# Mutating a minibinder against an EcsC family protein

The target was an EcsC family protein from Shouchella, possibly a single domain of it: MKTEIALMHDRVRKYEKQLYEQAQSPMTTPVPLQKAGMRTLAQLEPFVLQLHPFITKDEWFNQRAKETFTPLPVSASEQQITIHEQKLNREEAKIRLLSAGKGAYLAKGKRMALTLPAQLYACGRAIALIGHAYGYKGDTALESLYAIRLLHLSFLPRYARLAEWELLQKELAEHEKGQPFYQSREDLFSDELLVSLALQSMKWGLIRSVSNKQIAGKSLATSAVGAYSFYKQIQTTLAAARVFYQKRWLNSRERIYYTKTRR

The starting design was a 75-residue minibinder: MSIDEILDKLYEGIKELIREYREEYGITDPDELFSSISSEDVMRVVRKLFPNASEKEFYILVFIAFEALVIKLLP

Co-folded model of the target and the binder:
């Protein structure tokens, strides 16, 4: 039977392998739809940049985070780690179910204009909660930038996620040298992200059009599509965030634990 | 104000903005409308409709208005 530490290492390795495999099979988007979406959706960058501060300054979020988790110390025993990981598994399952319910509710008529803002906000909250669970407070500029990059990564098409993950790992390594992520400004919003958001908006418009007319696809339950779409997006975000913070936590434990015990 | 009332106001504001572009600039093609309408236009519409919105509320409403614009312009 593997220890929980060994299982964490396995999860990190499996996730990174999946990113590599996804990068080998790029998908293309229709060019006219790509152009139509990108200019307007680029205006949403300020909203995304403000998400993490809005979440971490919210008193209700902070209270829920404290009630749900004591942050996992790097010195935690195997038993403490096991209890923590089992509780996080349960909380992630609740988050996926709640997101599915929200998707079902919003997949109707004019409410469909709320789907992308709601998904981004729910994903941002999920990232912040997982960061808190591993002791990474989201109230610093650096932690806000990691959260924004994780959000960006989780909304990217599958083939583009590896490059963002590698950049995120490089920036984490630079942190230990005291160099902030934004000393040299780079655009956070890639063309691939903008295309992905445009396609998601167009998907919701198509679902609304079919729902309003009840033509071909009368058997299509828009609430089920909404539930599935929200479930899958939050699941993607939770996986990325959990692996990122577990990898960070494991590295911190190895440095401090082995340095103190071996020397 | 209920979420349905907010959405109704936003959709009507977006319809008016589209109508202004059609009437003042002669732009009727949906792709051209989407490319021509600026963020400043959408922000102006939202601020006019919700003059007392907080900064957080304002950005959320702008995001909703942008998604409503995309949805409204789909064929």
């Amino acid at each position: 039977m593997k220890t929980e530490i060994a299982l964490m290492h396995d999860r990190v390795r499996k996730y990174e392998k999946q990113l590599y495999e996804q990068a080998q099979s790029p998908m293309t988007t229709p060019v006219p739809l790509q152009k139509a979406g990108m200019r307007t959706l680029a205006q949403l960058e300020p909203f995304v940049l403000q998400l993490h501060p809005f979440i971490t300054k919210d008193e209700w979020f902070n209270q829920r985070a404290k009630e749900t988790f004591t942050p996992l110390p790097v010195s935690a025993s195997e038993q403490q780690i096991t209890i923590h990981e089992q509780k996080l598994n349960r909380e992630e399952a609740k988050i996926r179910l709640l997101s599915a319910g929200k998707g079902a509710y919003l997949a109707k008529g004019k409410r469909m204009a709320l789907t992308l803002p709601a998904q981004l906000y729910a994903c941002g909250r999920a990232i912040a909660l997982i960061g808190h669970a591993y002791g990474y407070k989201g109230d610093t500029a650096l932690e806000s930038l990691y959260a924004i990059r994780l959000l960006h990564l989780s909304f990217l098409p599958r083939y583009a996620r590896l490059a963002e993950w590698e950049l995120l790992q490089k920036e984490l390594a630079e942190h230990e040298k005291g160099q902030p992520f934004y000393q040299s400004r780079e655009d956070l919003f890639s063309d691939e992200l903008l295309v992905s958001l445009a396609l998601q908006s167009m998907k919701w418009g198509l679902i609304r059009s079919v729902s309003n007319k009840q033509i071909a696809g009368k058997s299509l339950a828009t609430s089920a599509v909404g539930a599935y779409s929200f479930y899958k997006q939050i699941q993607t975000t939770l996986a990325a965030a959990r692996v990122f913070y577990q990898k960070r936590w494991l590295n911190s434990r190895e440095r401090i634990y082995y340095t103190k015990t071996r020397r | 104000m209920s979420i349905d009332e907010i959405l109704d106001k936003l959709y009507e504001g977006i319809k008016e903005l589209i109508r202004e572009y059609r009437e003042e600039y002669g732009i009727t093609d949906p792709d051209e409308l989407f490319s021509s309408i600026s963020s400043e236009d959408v922000m102006r519409v939202v601020r006019k409709l919700f003059p007392n919105a907080s900064e957080k509320e304002f950005y959320i409403l702008v995001f909703i208005a942008f998604e409503a614009l995309v949805i409204k312009l789909l064929p």

The target site was almost entirely helical. It included a largely nonpolar stretch from Leu33 to Phe54, a segment running from the basic Lys110 and Arg111 to Leu116, Pro117 and Leu120, and a patch from Ser201 to Ser209. The binder's fourth helix supplied most of the starting contacts, while its first helix lay against target Lys110 and Leu114.

All structures and effects on binding described here were computed, and none was tested by experiment. Each round was compared with the parent sequence, meaning the best design up to that point.

## Round 1: L7I/K72E

The L7I/K72E variant ranked lower than the parent sequence and was dropped. Binder Leu7, in the first helix, had rested against target Lys110, Arg111 and Leu114, whereas Lys72, in the fourth, had no consistent partner. The variant could not be placed reliably on the target. Either the branching of isoleucine close to the backbone or the charge reversal could have been responsible.

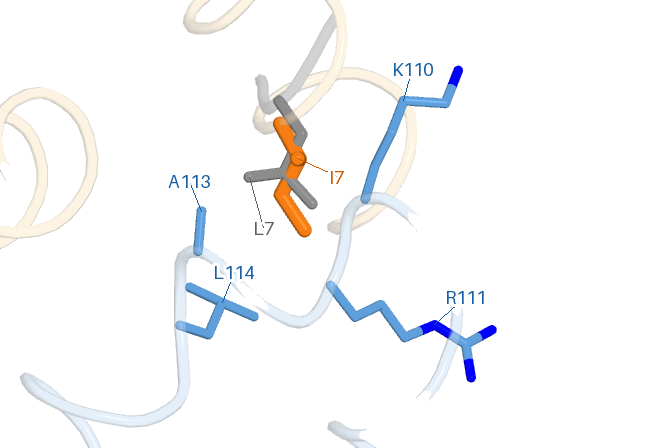
L7I near target Lys110, Arg111, Ala113 and Leu114, with the old side chain in gray, the new one in orange and target residues in blue. Throughout, dashed lines are the polar contacts of just the one model drawn; a bond that most other predictions lack is treated as absent in the text.

## Round 2: I60F/E67M

I60F/E67M was superior by the score and became the parent sequence. Both mutations lay in the fourth helix. Binder Ile60 had made no lasting contact, but Phe60 reached target Leu51 and Phe54. Glu67 had hydrogen-bonded to target Thr115 and the Leu116 backbone. Met67 gave up those bonds, kept the packing against Ala113 and Leu116, and added Pro117.

Both new side chains plausibly suited their nonpolar surroundings, although their contributions could not be separated. Binder Tyr11 also gained a hydrogen bond to the backbone of target Lys110.

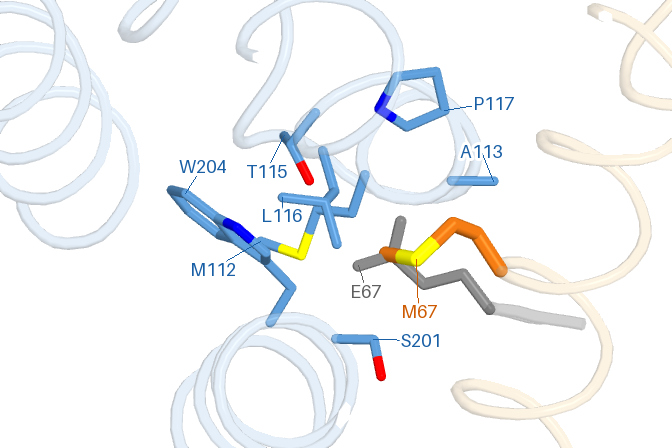
E67M among target Ala113, Thr115, Leu116 and Pro117.

## Round 3: F63M

F63M ranked about level with the parent sequence, so Phe63 stayed. This ring, midway along the binder's fourth helix, had touched target Leu44, Leu51, Leu116, Pro117 and Leu120. Methionine retained Leu51 and Pro117 and traded the others for Phe47 and Val48. A flexible nonpolar chain apparently could stand in for the ring.

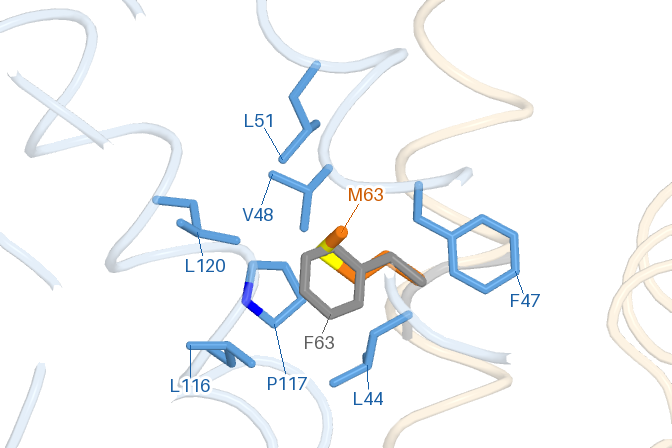
F63M with target Leu44, Phe47, Val48, Leu51, Leu116, Pro117 and Leu120.

## Round 4: S35D

S35D was expected neither to help nor to hurt, and it was not kept. In the binder's second helix, a hydrogen bond from Ser35 to target Arg39 became a salt bridge from Asp35. The charge pairing may have done little more than repay the cost of taking both groups partly out of water.

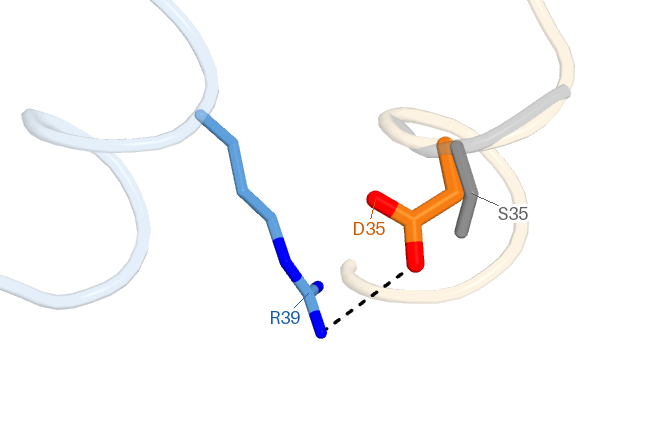
S35D beside target Arg39, with the old binder superimposed on the new pose.

## Round 5: F66I

The score barely distinguished F66I from the parent sequence, which remained in place. Binder Phe66, in the fourth helix, had lain against target Gln43, Leu44 and Phe47. Isoleucine held the two hydrophobic partners and lost Gln43, while binder Phe63 lost target Leu51. Nonpolar character seemed to matter more here than an aromatic ring.

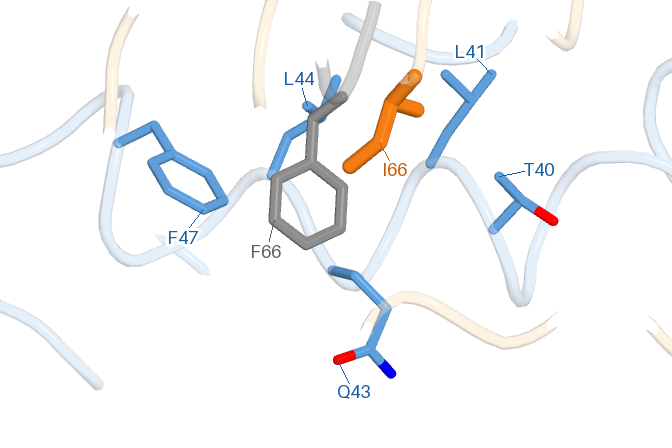
F66I facing target Gln43, Leu44 and Phe47.

## Round 6: D8Y/Y59E

D8Y/Y59E ranked far lower and was discarded. Binder Asp8 had formed a salt bridge with target Lys110, and Tyr59 had packed against target Gln50. No dependable pose emerged for the variant. It removed a complementary charge from the first helix and introduced a charge near the target's hydrophobic stretch, and either change might have been costly.

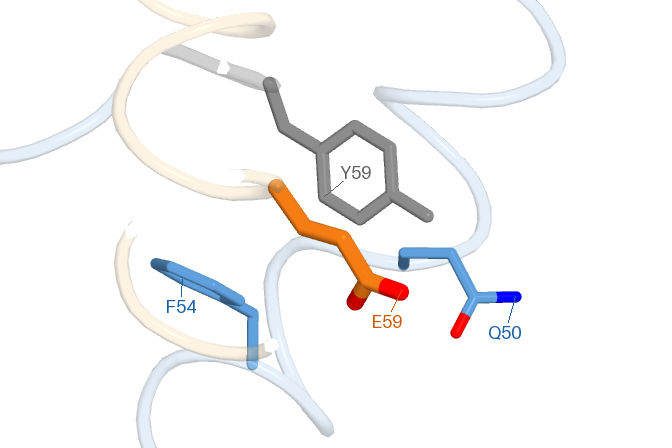
Y59E near target Gln50 and Phe54.

## Round 7: V42I

V42I was expected to help binding and was carried forward. Neither valine nor isoleucine at this position in the third helix touched the target consistently, so direct contacts did not explain the gain.

The extra carbon may have adjusted packing within the binder. Elsewhere, binder Lys56 gained a hydrogen bond to target Tyr121 and Phe66 reached target Leu41, while the backbone of binder Ile37 lost its hydrogen bond to target Gln43.

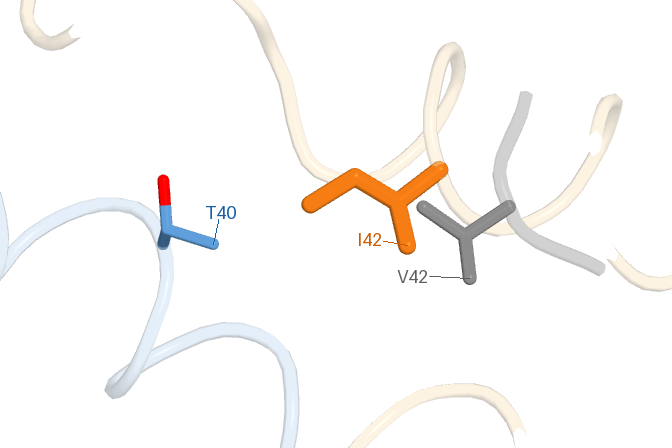
V42I shown with target Thr40.

## Round 8: F63K

F63K was markedly inferior by the score and was rejected. Binder Phe63 had been surrounded by target Leu44, Phe47, Leu116, Pro117 and Leu120, and with lysine the complex could not be modeled with confidence. Methionine, similarly long and flexible, had been tolerated. The likely problem was therefore the charge, for which these nonpolar neighbors offered no partner.

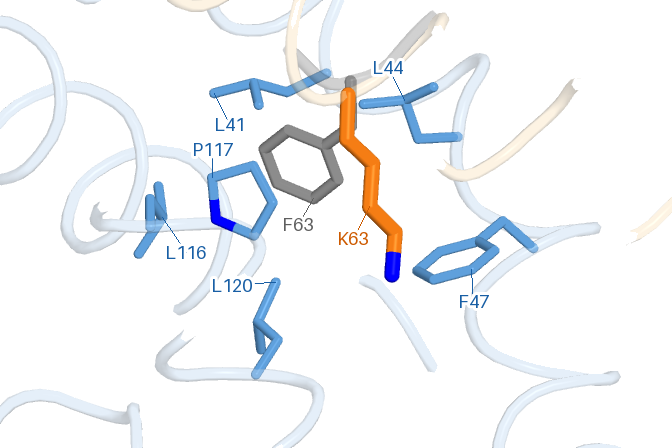
F63K among target Leu44, Phe47, Leu116, Pro117 and Leu120, with the variant superimposed on the earlier design's pose.

## Round 9: K56F

K56F ranked far higher and became the new parent sequence. Near the start of the fourth helix, binder Lys56 had touched target Phe54 and Tyr121, hydrogen-bonding to the latter. Phenylalanine gave up Tyr121 and settled against Phe47, Gln50, Leu51 and Phe54.

Covering this largely hydrophobic patch with a ring was probably worth more than the lost hydrogen bond. Nearby, binder Glu55 gained contact with target Gln50, and Tyr59 with target Pro46.

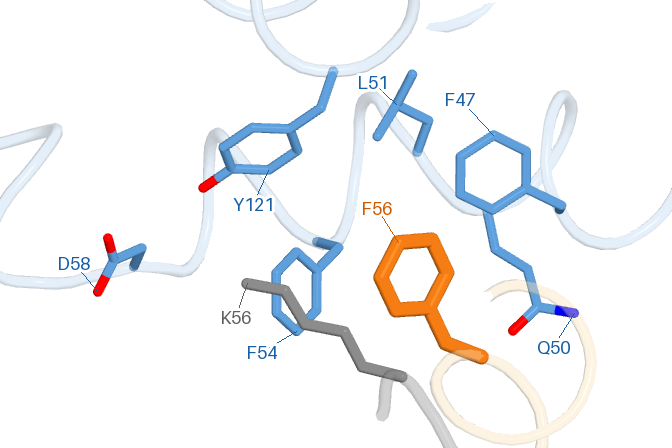
K56F with target Phe47, Gln50, Leu51, Phe54 and Tyr121.

## Round 10: A68D

A68D was expected to hurt binding substantially, and alanine was retained. Both residues at this fourth-helix position only grazed target Ala113, yet the binder shifted on the target. Binder Tyr11 lost its packing against Ala113 and its hydrogen bond to the Lys110 backbone, despite a new salt bridge between binder Asp4 and target Arg111. Aspartate, which is charged and a poor helix former, may have disturbed how the first and fourth helices met the site.

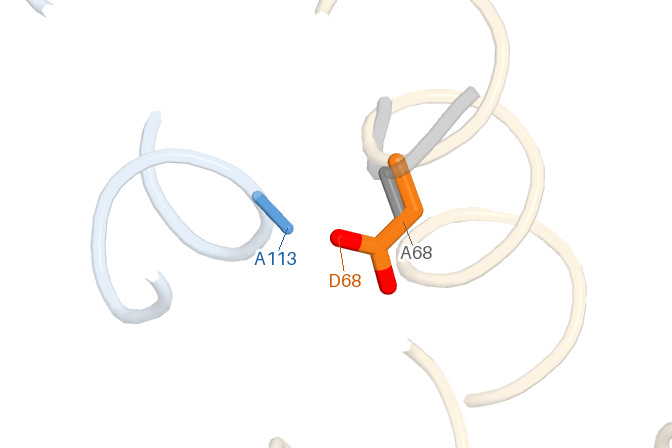
A68D next to target Ala113.

## Round 11: F60W

With F60W the design ranked lower, so the parent sequence stood. Binder Phe60 had by then come to lie on target Phe47 and Pro117. Tryptophan kept Pro117 but exchanged Phe47 for Tyr121. Binder Phe63 also lost target Phe47, and Val62 lost target Leu44, suggesting that the larger ring disrupted its neighbors' packing.

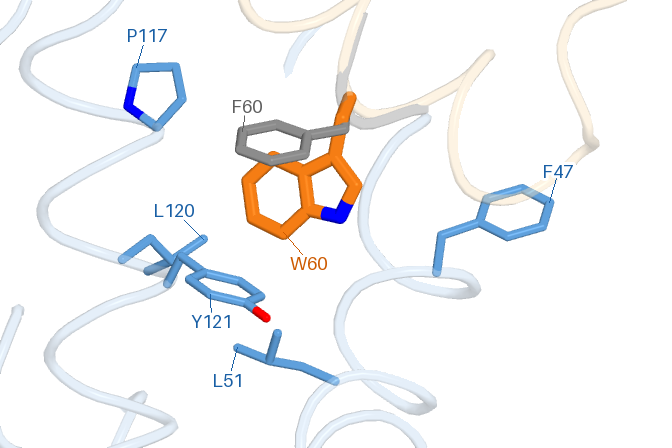
F60W with target Phe47, Pro117 and Tyr121.

## Round 12: M67Y/L74Y

The M67Y/L74Y variant was far inferior by the score and was set aside. Binder Met67 had spanned target Ala113, Leu116, Pro117, Ser201 and Trp204. Tyr67 gained a hydrogen bond to Ser201 but lost Pro117 and Trp204. In the binder's terminal loop, Leu74 had covered target Met202, whereas Tyr74 merely brushed Arg208. Both rigid rings seemed to fit less closely than the chains they replaced, so neither could be blamed alone.

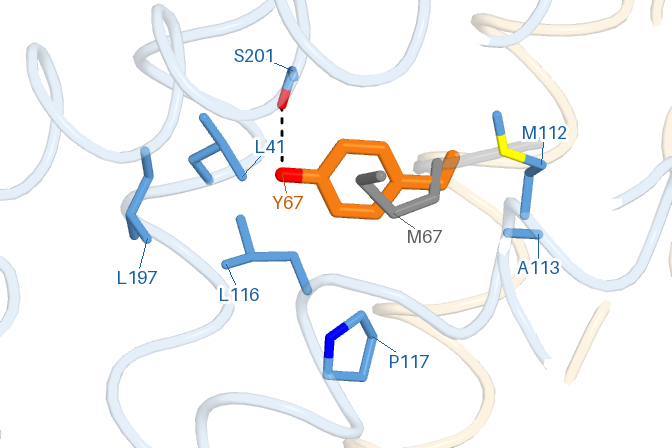
M67Y among target Ala113, Leu116, Pro117 and Ser201.

## Round 13: Y59F/F63W

Y59F/F63W ranked much lower and was not adopted. Without its hydroxyl, binder residue 59 kept target Phe47 but moved from Pro46 to Leu44. Trp63 retained most of the phenylalanine's partners, exchanging target Leu116 for Leu197. Binder Glu55 and Phe56 both lost contact with target Gln50. The bulkier ring may have displaced the start of the fourth helix, though the mutation at 59 could also have contributed.

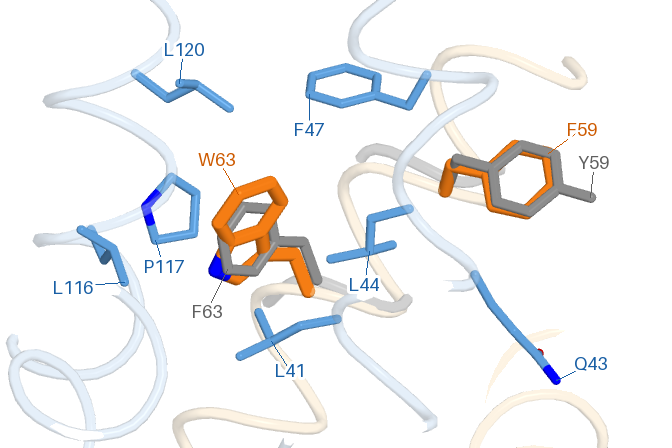
F63W and Y59F against target Leu41, Leu44, Phe47, Leu116, Pro117 and Leu120.

## Round 14: S39Q/F63Y

S39Q/F63Y was expected to hurt binding considerably and left the parent sequence unchanged. In the third helix, binder Ser39 had touched target Thr40 and Gln43, and the longer glutamine touched Ala42 and Gln43 instead. Tyr63 lost target Leu41, and binder Phe34 and Phe66 both lost target Gly37. A hydroxyl in a hydrophobic pocket or crowding by glutamine could each account for the decline.

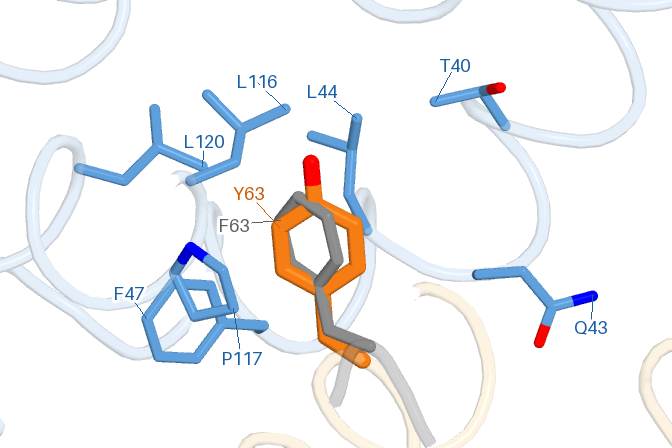
F63Y with target Leu44, Phe47, Leu116, Pro117 and Leu120.

## Round 15: F66K

F66K was inferior by the score and was not retained. In the parent sequence, binder Phe66 had covered target Gly37, Thr40 and Leu41. Lysine kept the latter two and hydrogen-bonded to the Thr40 backbone, but binder Val62 lost target Leu44 and Tyr11 lost its bond to the Lys110 backbone. Since isoleucine had been tolerated earlier, the new hydrogen bond probably failed to compensate for placing a charge against this mostly nonpolar surface.

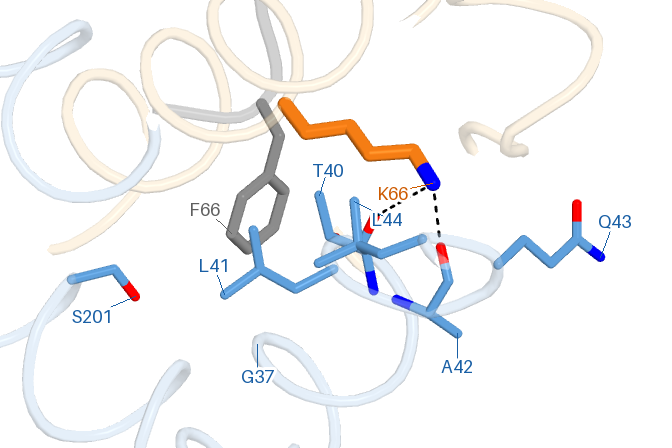
F66K beside target Gly37, Thr40 and Leu41.

## The final design and the target's preferences

The best design came from round 9 and carried V42I/K56F/I60F/E67M. It ranked far higher than the starting design, and its interface was predicted with confidence.

Its sequence was: MSIDEILDKLYEGIKELIREYREEYGITDPDELFSSISSEDIMRVVRKLFPNASEFEFYFLVFIAFMALVIKLLP

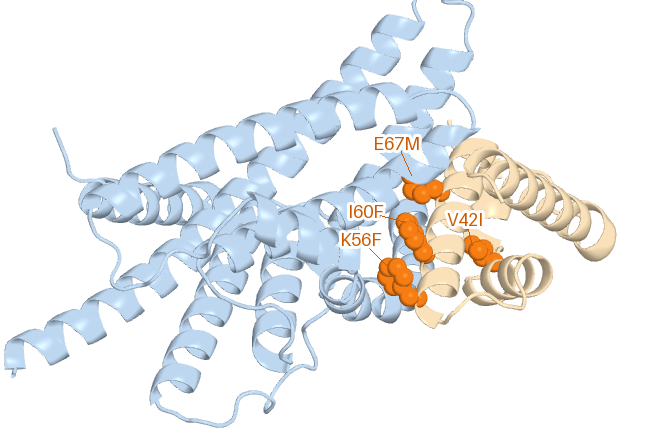
The final complex, with the target in pale blue, the binder in pale orange and side chains that differ from the start as orange spheres.

The predictions favored a continuous hydrophobic face along the binder's fourth helix. Phe56 covered the target's Phe47, Leu51 and Phe54 patch, and Phe60 bridged target Phe47 and Pro117. Position 63 needed a nonpolar residue, phenylalanine or methionine, for the leucine-rich center, and position 66 accepted phenylalanine or isoleucine. Flexible Met67, introduced together with Phe60, reached from target Ala113 to Trp204.

Around this face, the favored design kept Leu7, Asp8 and Tyr11 at target Lys110, a small Ser39 at Thr40, Tyr59 at Pro46 and Leu74 at Met202, although none of these was tested alone. Isoleucine was preferred to valine at binder position 42, away from direct contact.

The predictions argued against lysine at 63 or 66, aspartate at 68 and tryptophan at 60. Larger rings at 63, 67 and 74 also fared poorly, though only in paired mutations. Overall, the models favored closely fitted nonpolar side chains, and an added hydrogen bond or salt bridge did not make up for lost packing.